Target, a YlxR domain-containing protein from Corynebacterium: MTASRVTNPNSTTHTPAPTRTCIATKQRRNCSELLRIVATTRSDGSVAVVADPRRRMQGRGAWITPTLKAWEIADKRRAFGRALKVSTQVDAFPVKQFIATHYEAAEVFAPAGDVRVAKQGGRKNDNRKT

Starting antibody Fv: VH: QVQLQESGPGLVKPSETLSLTCTVSGFSLKDNMWHWVRQAPGKGLEWLGVILVGAYIDYNTPFTSRLTISVDTSKNQFSLKLSSVTAADTAVYYCARQLRGALDHWGQGTLVTVSS VL: EIVLTQSPDFQSVTPKEKVTITCRASQSVGKRLHWYQQKPDQSPKLLIKHASTLESGIPSRFSGSGSGTDFTLTINSLEAEDAATYYCQQGADGPFTFGQGTKLEIK

Folding the sequences together gives this model.
């Protein structure tokens, strides 16, 4: 029974955990369940979307469920640029890499090698995944 | 098959910058997250920071003002610079690969002594 | 920032006995808790990933359990070669902190 938790939501310093909308699922969730993402400009002028798990990067942020499925939904719907208010095309691959290597790597990678054999085993295809 | 090897000076003077390089073979740096971890003599492991090339970099809170992690993808190397060192920075420094959340490959470690 | 507290700090054990080491996280890490073994003068070695998955090449006498905040590393029928320091580490969110370590010695 978790009845003891009733005492903490109303602490003297009222600091409720904020909720945010996931740009992929459109569901409101506690921000502790989401990954903050931010647009950043690279040295060549292109705009990337990067993970901000510590929530310390300045600028407009958006929030996404940290799964590859959510990333794919957001990418297909072009939600990254819209949510971050970027009018040019954004590169959201850095967020996919972070999710894959940090949150869902086990799910992603049982099959990676076999797919590569299908087209020429280019190990050099490093970050290209589209 | 992944091999990691730390290199750099073993002796650094106080107030100077500690600089180390990890040479990676067997995998491209772009495929994984790469960590620096240190261990002072007789003490536990202390996480320093991580890089995912082009995507993410993070440092342990006490080191945010002094620590820089960088990469040279053409040499398949990543590096650590720790500025303004003191005797408290004497430690064995390890580089490590993160695959799917865990540090599954570690370098052999290199001792760096901070002494006058 | 997630703090990991291991217990015990030190244990002297007899071969063939069962050893249990615990790790408690200050916040839930789900199953993103990993265990490492470090023998004297060696680099750490991954034993258990994702709370309970044994790394390839690790003897089956090692096992892990737990989820959320409470985790256990178990060594069934301890061998002399298992004398080492054991660390837990969380891989949920940065900073990717380690527990303080548990040193096992053989009597």
């Amino acid at each position: 029974m978790t009845a003891s938790r009733v005492t903490n939501p109303n602490s003297t310093t009222h600091t409720p955990a904020p909720t945010r909308t996931c740009i992929a699922t459109k569901q409101r969730r506690n921000c502790s369940e989401l990954l903050r993402i931010v647009a950043t400009t690279r040295s060549d002028g292109s705009v990337a979307v990067v993970a901000d798990p510590r929530r310390r990067m300045q600028g407009r942020g958006a929030w996404i469920t940290p799964t590859l499925k959510a990333w794919e939904i957001a990418d297909k719907r072009r939600a990254f640029g819209r949510a971050l208010k970027v009018s040019t095309q954004v590169d959201a691959f850095p967020v996919k890499q972070f999710i894959a290597t940090h949150y869902e790597a086990a799910e992603v990678f049982a099959p990676a090698g076999d797919v590569r054999v299908a087209k020429q085993g280019g190990r050099k295809n490093d970050n290209r995944k589209t | 098959q992944v091999q990691l090897q730390e290199s750099g000076p073993g002796l650094v003077k106080p107030s100077e910058t500690l600089s180390l390089t990890c040479t990676v073979s067997g995998f491209s740096l772009k495929d994984n997250m790469w960590h620096w971890v240190r261990q002072a003599p007789g003490k536990g492991l202390e996480w320093l920071g991580v890089i995912l090339v082009g995507a993410y970099i993070d440092y342990n809170t006490p080191f945010t003002s002094r620590l820089t992690i960088s990469v040279d993808t053409s040499k398949n190397q990543f590096s650590l610079k720790l500025s303004s060192v003191t005797a408290a920075d004497t430690a064995v420094y390890y580089c490590a690969r993160q695959l799917r959340g865990a540090l599954d490959h570690w370098g052999q470690g290199t001792l760096v002594t901070v002494s006058s | 920032e997630i703090v990991l507290t291991q217990s015990p700090d030190f244990q002297s054990v007899t071969p063939k006995e069962k050893v249990t080491i615990t790790c408690r996280a200050s916040q839930s890490v789900g199953k993103r808790l990993h265990w490492y073994q470090q023998k004297p003068d060696q680099s750490p070695k991954l034993l258990i990933k994702h709370a309970s998955t044994l790394e390839s090449g690790i003897p089956s006498r090692f096992s892990g359990s737990g989820s959320g905040t409470d985790f256990t590393l178990t060594i069934n029928s301890l061998e002399a070669e298992d004398a080492a320091t054991y660390y837990c580490q969380q891989g949920a969110d940065g900073p990717f902190t380690f527990g303080q370590g548990t040193k096992l010695e053989i009597k």

The site comprised target helix residues P94, Q97, F98, T101, H102 and Y103, together with loop residues including P53, R54, R56, A105 and F109. At the start, the heavy chain covered most of this surface, while the light chain met target R54, H102 and Y103. Residues are numbered sequentially along each chain, not by an antibody scheme. All structures and binding outcomes were computed predictions, not measurements.

## Design 1

Heavy-chain D31→R was predicted to be harmless but no better than the start, which remained the running best. The CDR-H1 aspartate had only grazed target T101. In a shifted pose, arginine formed a salt bridge with target E107 and lay against F109, yet these added contacts brought no net gain.

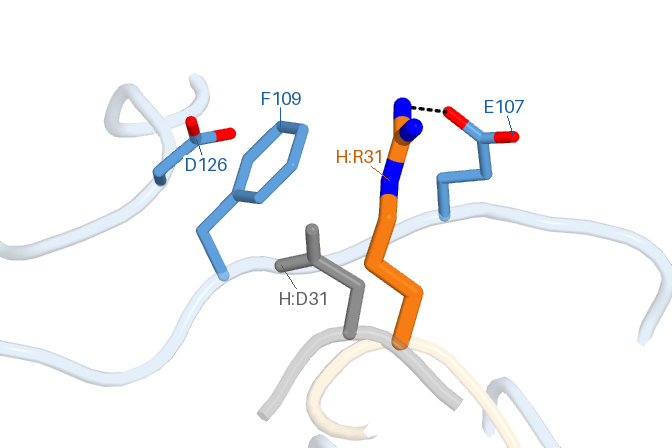
Heavy-chain D31→R with target E107, F109 and D126, showing the old side chain in gray, the new one in orange and target residues in blue. Only one of the repeated predictions is pictured each time, with dashes for its possible hydrogen bonds; the text follows the consensus of the predictions, so the two can differ.

## Design 2

Heavy-chain Y56→I was predicted to diminish binding sharply. The CDR-H2 tyrosine had rested on target P53 and F98, whereas the variant could not be placed reliably. A flat ring probably fits against proline and phenylalanine better than a shorter, branched side chain does.

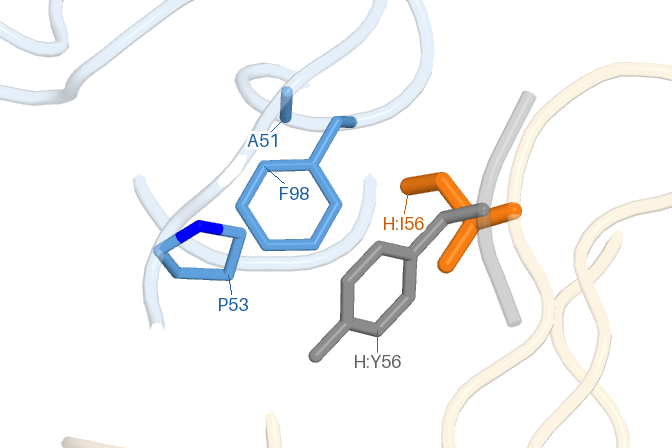
Heavy-chain Y56→I, overlaid on the earlier pose, with target A51, P53 and F98.

## Design 3

With heavy-chain R100→W, the modelled interface deteriorated severely. The CDR-H3 arginine had lain along target A105 and F109 and hydrogen-bonded to their backbones. The variant had no dependable pose, perhaps because a rigid indole cannot reproduce arginine's flexible reach and hydrogen bonding.

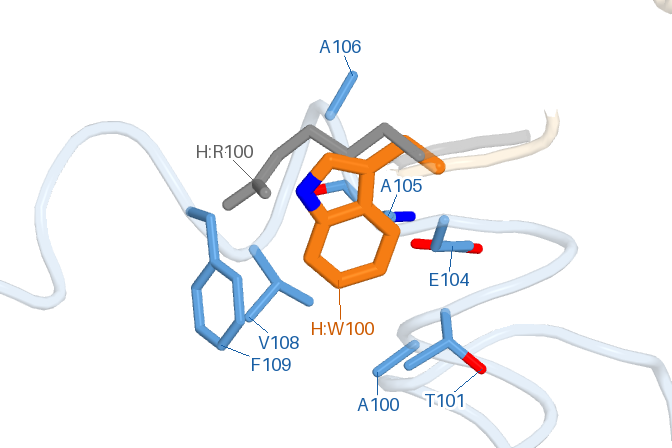
Heavy-chain R100→W, overlaid on the earlier pose, with target residues including T101, A105 and F109.

## Design 4

Heavy-chain G101→L with light-chain A92→L left predicted binding about the same, and neither was kept. The heavy-chain leucine pressed against target H102, where glycine had only brushed T101. However, the pose shifted, light-chain position 92 lost its backbone hydrogen bond to target H102, and light-chain R32 stopped packing against target Y103. Gains and losses may have cancelled.

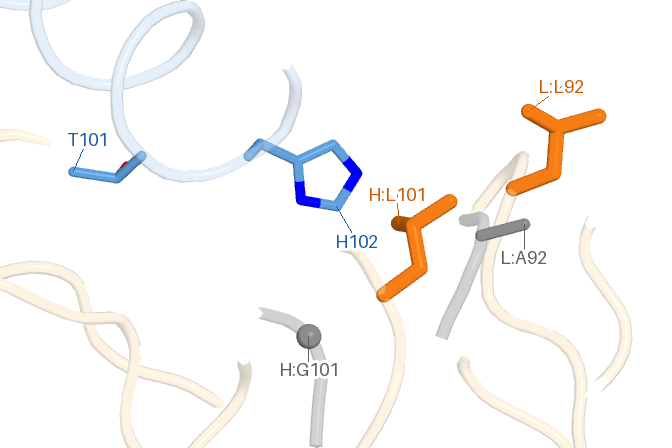
Heavy-chain G101→L and light-chain A92→L with target T101 and H102.

## Design 5

Heavy-chain L29→I and L103→F together were predicted to boost binding greatly, giving a new running best. Neither position, in CDR-H1 and CDR-H3 respectively, touched the target consistently before or after. The pose shifted and light-chain G91 lost its backbone hydrogen bond to target H102, so the contacts did not explain the gain. An indirect effect on loop shape was possible.

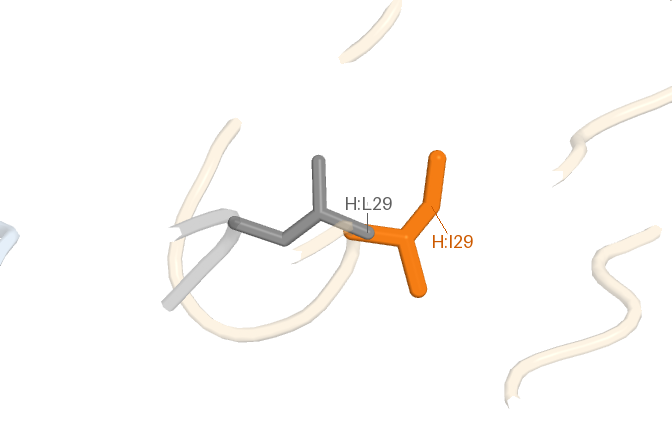
Heavy-chain L29→I, with no target residue near enough to draw.

## Design 6

Light-chain F96→Y was predicted to be harmful. Both rings sat against target H102 from CDR-L3, but with tyrosine the pose moved and heavy-chain M33 lost its own contact with that histidine. The added hydroxyl may have been hard to accommodate there.

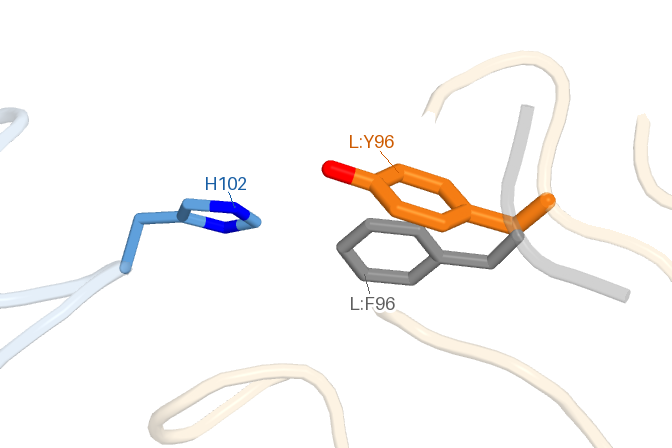
Light-chain F96→Y beside target H102.

## Design 7

Heavy-chain R100→N was predicted to be very harmful. In the running best, the arginine shared a backbone-to-backbone hydrogen bond with target T101 and stretched across E104, A105 and V108. Asparagine yielded no reliable pose and was probably too short to cover this surface.

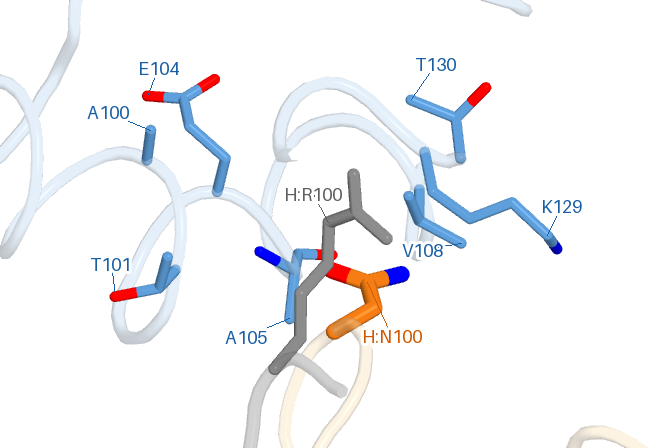
Heavy-chain R100→N, overlaid on the earlier pose, with target residues including T101, E104, A105 and V108.

## Design 8

After light-chain G91→K and F96→L, the modelled interface deteriorated badly. The glycine had skimmed target H102 and the phenylalanine had packed against it, but the variant's placement was uncertain. Crowding by lysine or loss of the ring could have been responsible, and the two were not separated.

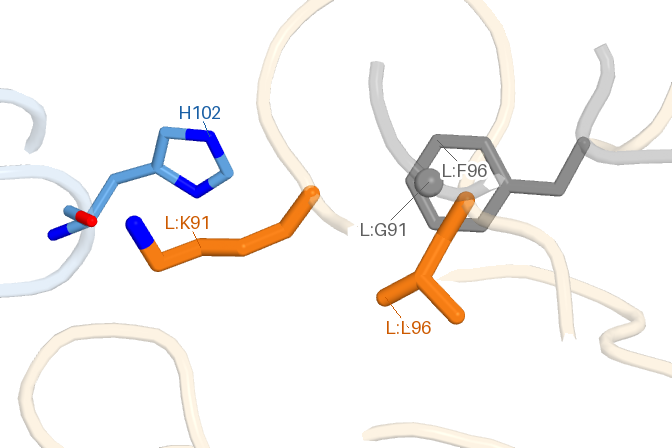
Light-chain G91→K and F96→L beside target H102.

## Design 9

Heavy-chain I29→L with G54→E was predicted to be neutral and was not carried forward. Although the pose shifted, position 29 still had no lasting target contact, and the CDR-H2 glutamate, like glycine, only grazed target P94. Because leucine returned without evident cost, heavy-chain F103 probably accounted for the gain in design 5, though the accompanying glutamate left some doubt.

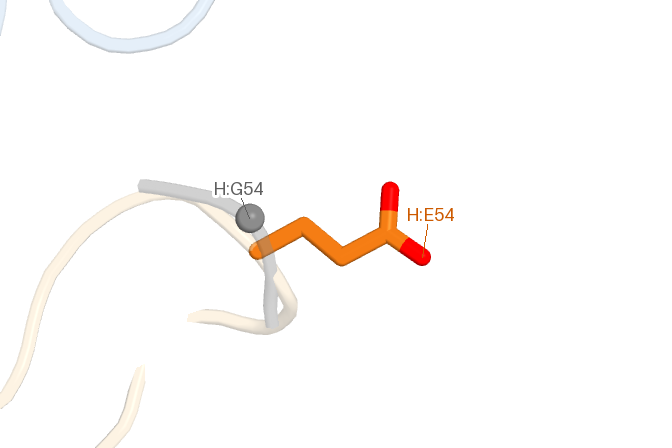
Heavy-chain G54→E, with no target residue within drawing range.

## Design 10

With heavy-chain Q98→S, the modelled interface improved, and this design became the running best. The CDR-H3 glutamine had hydrogen-bonded to target H102, whereas serine made no persistent contact. The pose shifted, and neighbouring heavy-chain L99 gained packing against target F109. The smaller side chain may have let the loop settle more favorably, outweighing the lost bond.

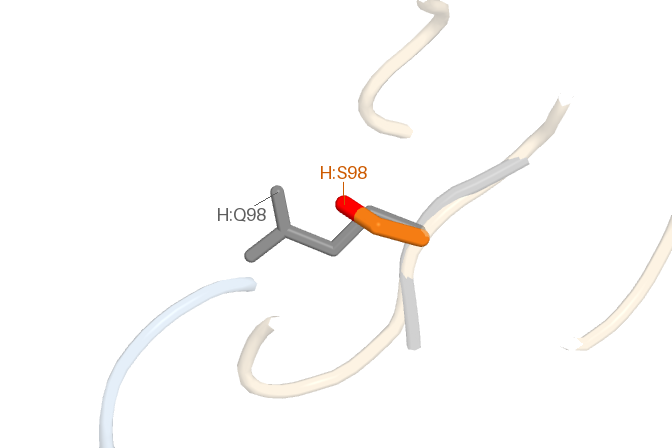
Heavy-chain Q98→S, with the old binder overlaid on the new pose and no target residue near enough to draw.

## Design 11

Combining heavy-chain M33→L and R100→N was predicted to diminish binding greatly. The CDR-H1 methionine had contacted target F98, T101 and H102, while the arginine had bonded backbone-to-backbone with target T101 and lain against Y103, E104 and A105. No trustworthy pose emerged. Since the asparagine alone had been very harmful in design 7, the leucine's effect could not be judged.

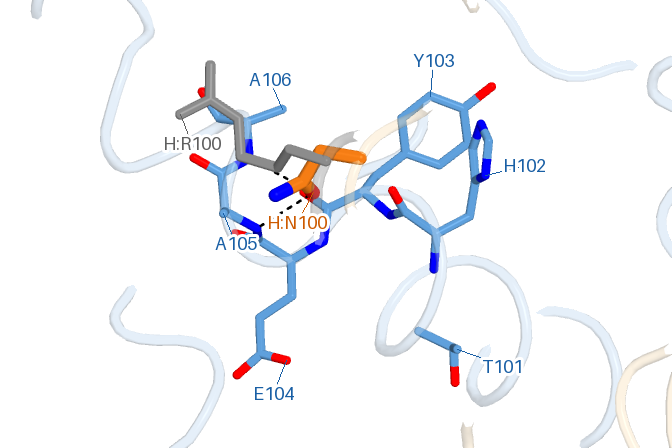
Heavy-chain R100→N with target residues T101 through A106.

## Design 12

Heavy-chain L99→R with light-chain G94→R was predicted to be strongly harmful. In a shifted pose, heavy-chain position 99 traded nonpolar contact with target A105 and F109 for a salt bridge to E107. Light-chain position 94 went from brushing target R54 to brushing F98 and H102. The salt bridge may not have repaid the lost packing or the cost of charge near those rings, but neither mutation was tested alone.

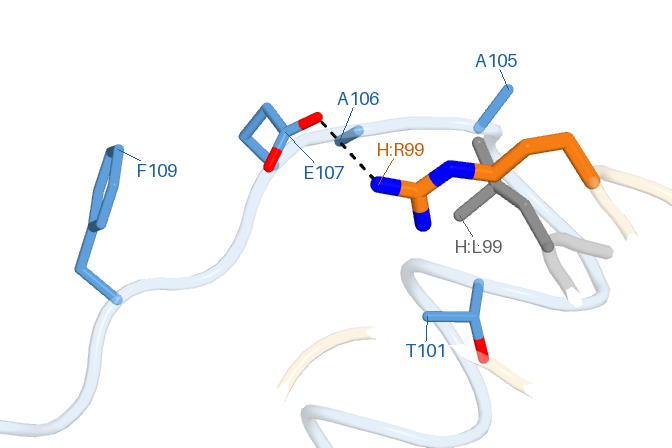
Heavy-chain L99→R with target residues including A105, E107 and F109.

## Design 13

Heavy-chain Y56→A and light-chain R32→K caused the modelled interface to deteriorate steeply. The tyrosine had covered target P53 and F98, and the CDR-L1 arginine had leaned on target Y103. The variant could not be positioned with confidence. Loss of the ring was a plausible cause, given design 2, although lysine may have contributed.

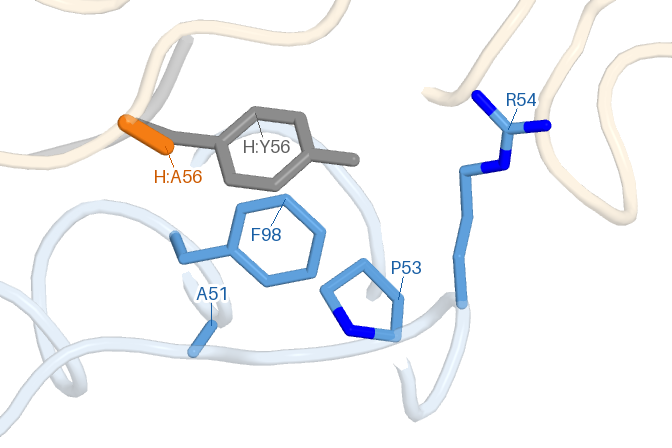
Heavy-chain Y56→A, overlaid on the earlier pose, with target A51, P53, R54 and F98.

## Design 14

Heavy-chain G54→I was predicted to diminish binding severely. Glycine had lightly touched target P94, while isoleucine made only glancing contact with target R128. As the pose moved, heavy-chain M33 and L99 lost their packing against target F98 and F109, respectively. Glutamate had been tolerated here in design 9, so isoleucine's branched, nonpolar side chain seemed a likelier cause than the loss of glycine itself.

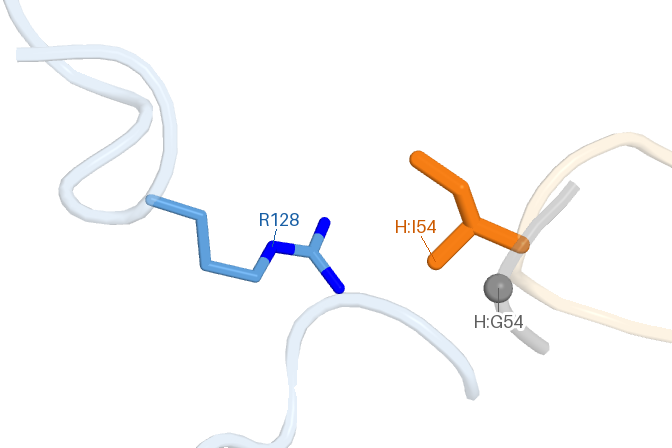
Heavy-chain G54→I with target R128.

## Design 15

Heavy-chain G26→K was predicted to be harmless, but offered no advantage and was not kept. Neither residue at this CDR-H1 position engaged the target steadily. The pose shifted and heavy-chain L99 came away from target F109, suggesting that this contact was dispensable.

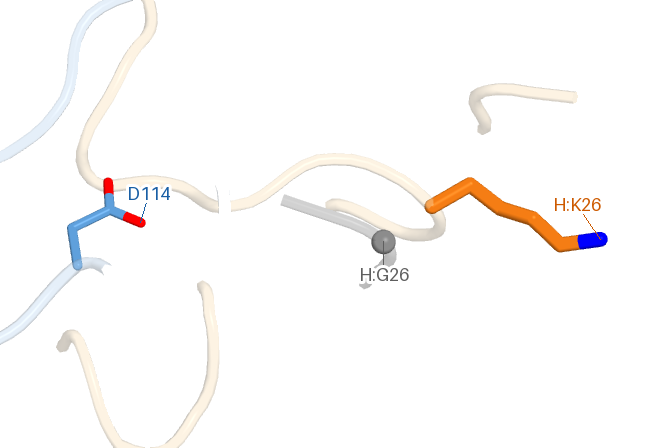
Heavy-chain G26→K with target D114.

## Design 16

Light-chain G94→F was predicted to be helpful, and the design became the running best. Glycine had scarcely reached target R54, whereas phenylalanine, in an adjusted pose, nestled against target P53, F98 and H102. An uncharged aromatic side chain probably suited this cluster of rings, which the arginine in design 12 had only skirted.

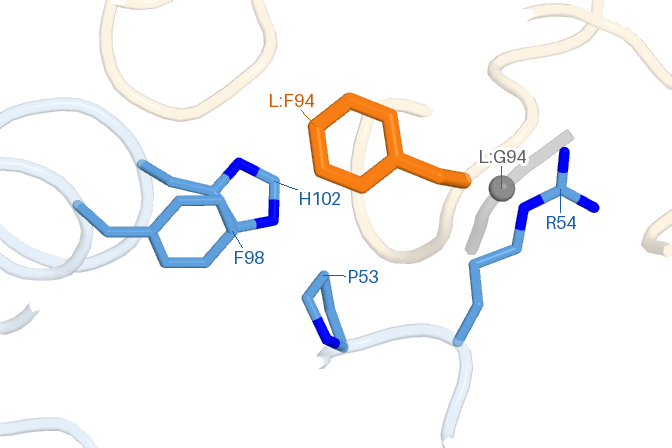
Light-chain G94→F with target P53, R54, F98 and H102.

## Overall result

Design 16 was the best overall, with a confidently modelled interface and far better predicted binding than the start. It carried heavy-chain L29→I, Q98→S and L103→F, and light-chain G94→F.

Final sequence: VH: QVQLQESGPGLVKPSETLSLTCTVSGFSIKDNMWHWVRQAPGKGLEWLGVILVGAYIDYNTPFTSRLTISVDTSKNQFSLKLSSVTAADTAVYYCARSLRGAFDHWGQGTLVTVSS VL: EIVLTQSPDFQSVTPKEKVTITCRASQSVGKRLHWYQQKPDQSPKLLIKHASTLESGIPSRFSGSGSGTDFTLTINSLEAEDAATYYCQQGADFPFTFGQGTKLEIK

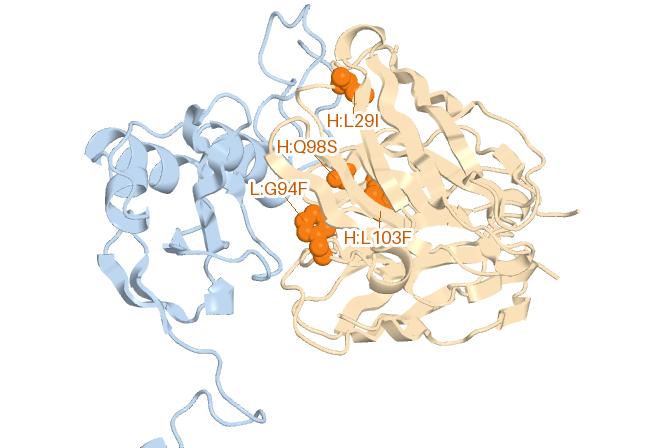
The whole final complex, with the target in pale blue, the binder in pale orange and side chains that differ from the start as orange spheres.

The predictions favored aromatic and nonpolar side chains around target P53, F98 and H102, supplied by heavy-chain M33, L52 and Y56 and light-chain F94 and F96. They also favored the long, flexible heavy-chain R100 beside target T101, Y103 and A105. Polar contacts completed the interface, notably the salt bridges from heavy-chain D58, which was never varied, to target R54 and R56, and hydrogen bonds from light-chain R32 to the backbone of target H102 and Y103. Away from direct contact, a small serine was preferred at heavy-chain position 98, and probably phenylalanine at 103.

The predictions disfavored removing the ring of heavy-chain Y56, replacing heavy-chain R100 with tryptophan or asparagine, placing isoleucine at heavy-chain position 54, and adding a hydroxyl to light-chain F96. Designs that gained a salt bridge to target E107 fared no better, whereas extra aromatic packing against target P53, F98 and H102 was predicted to boost binding.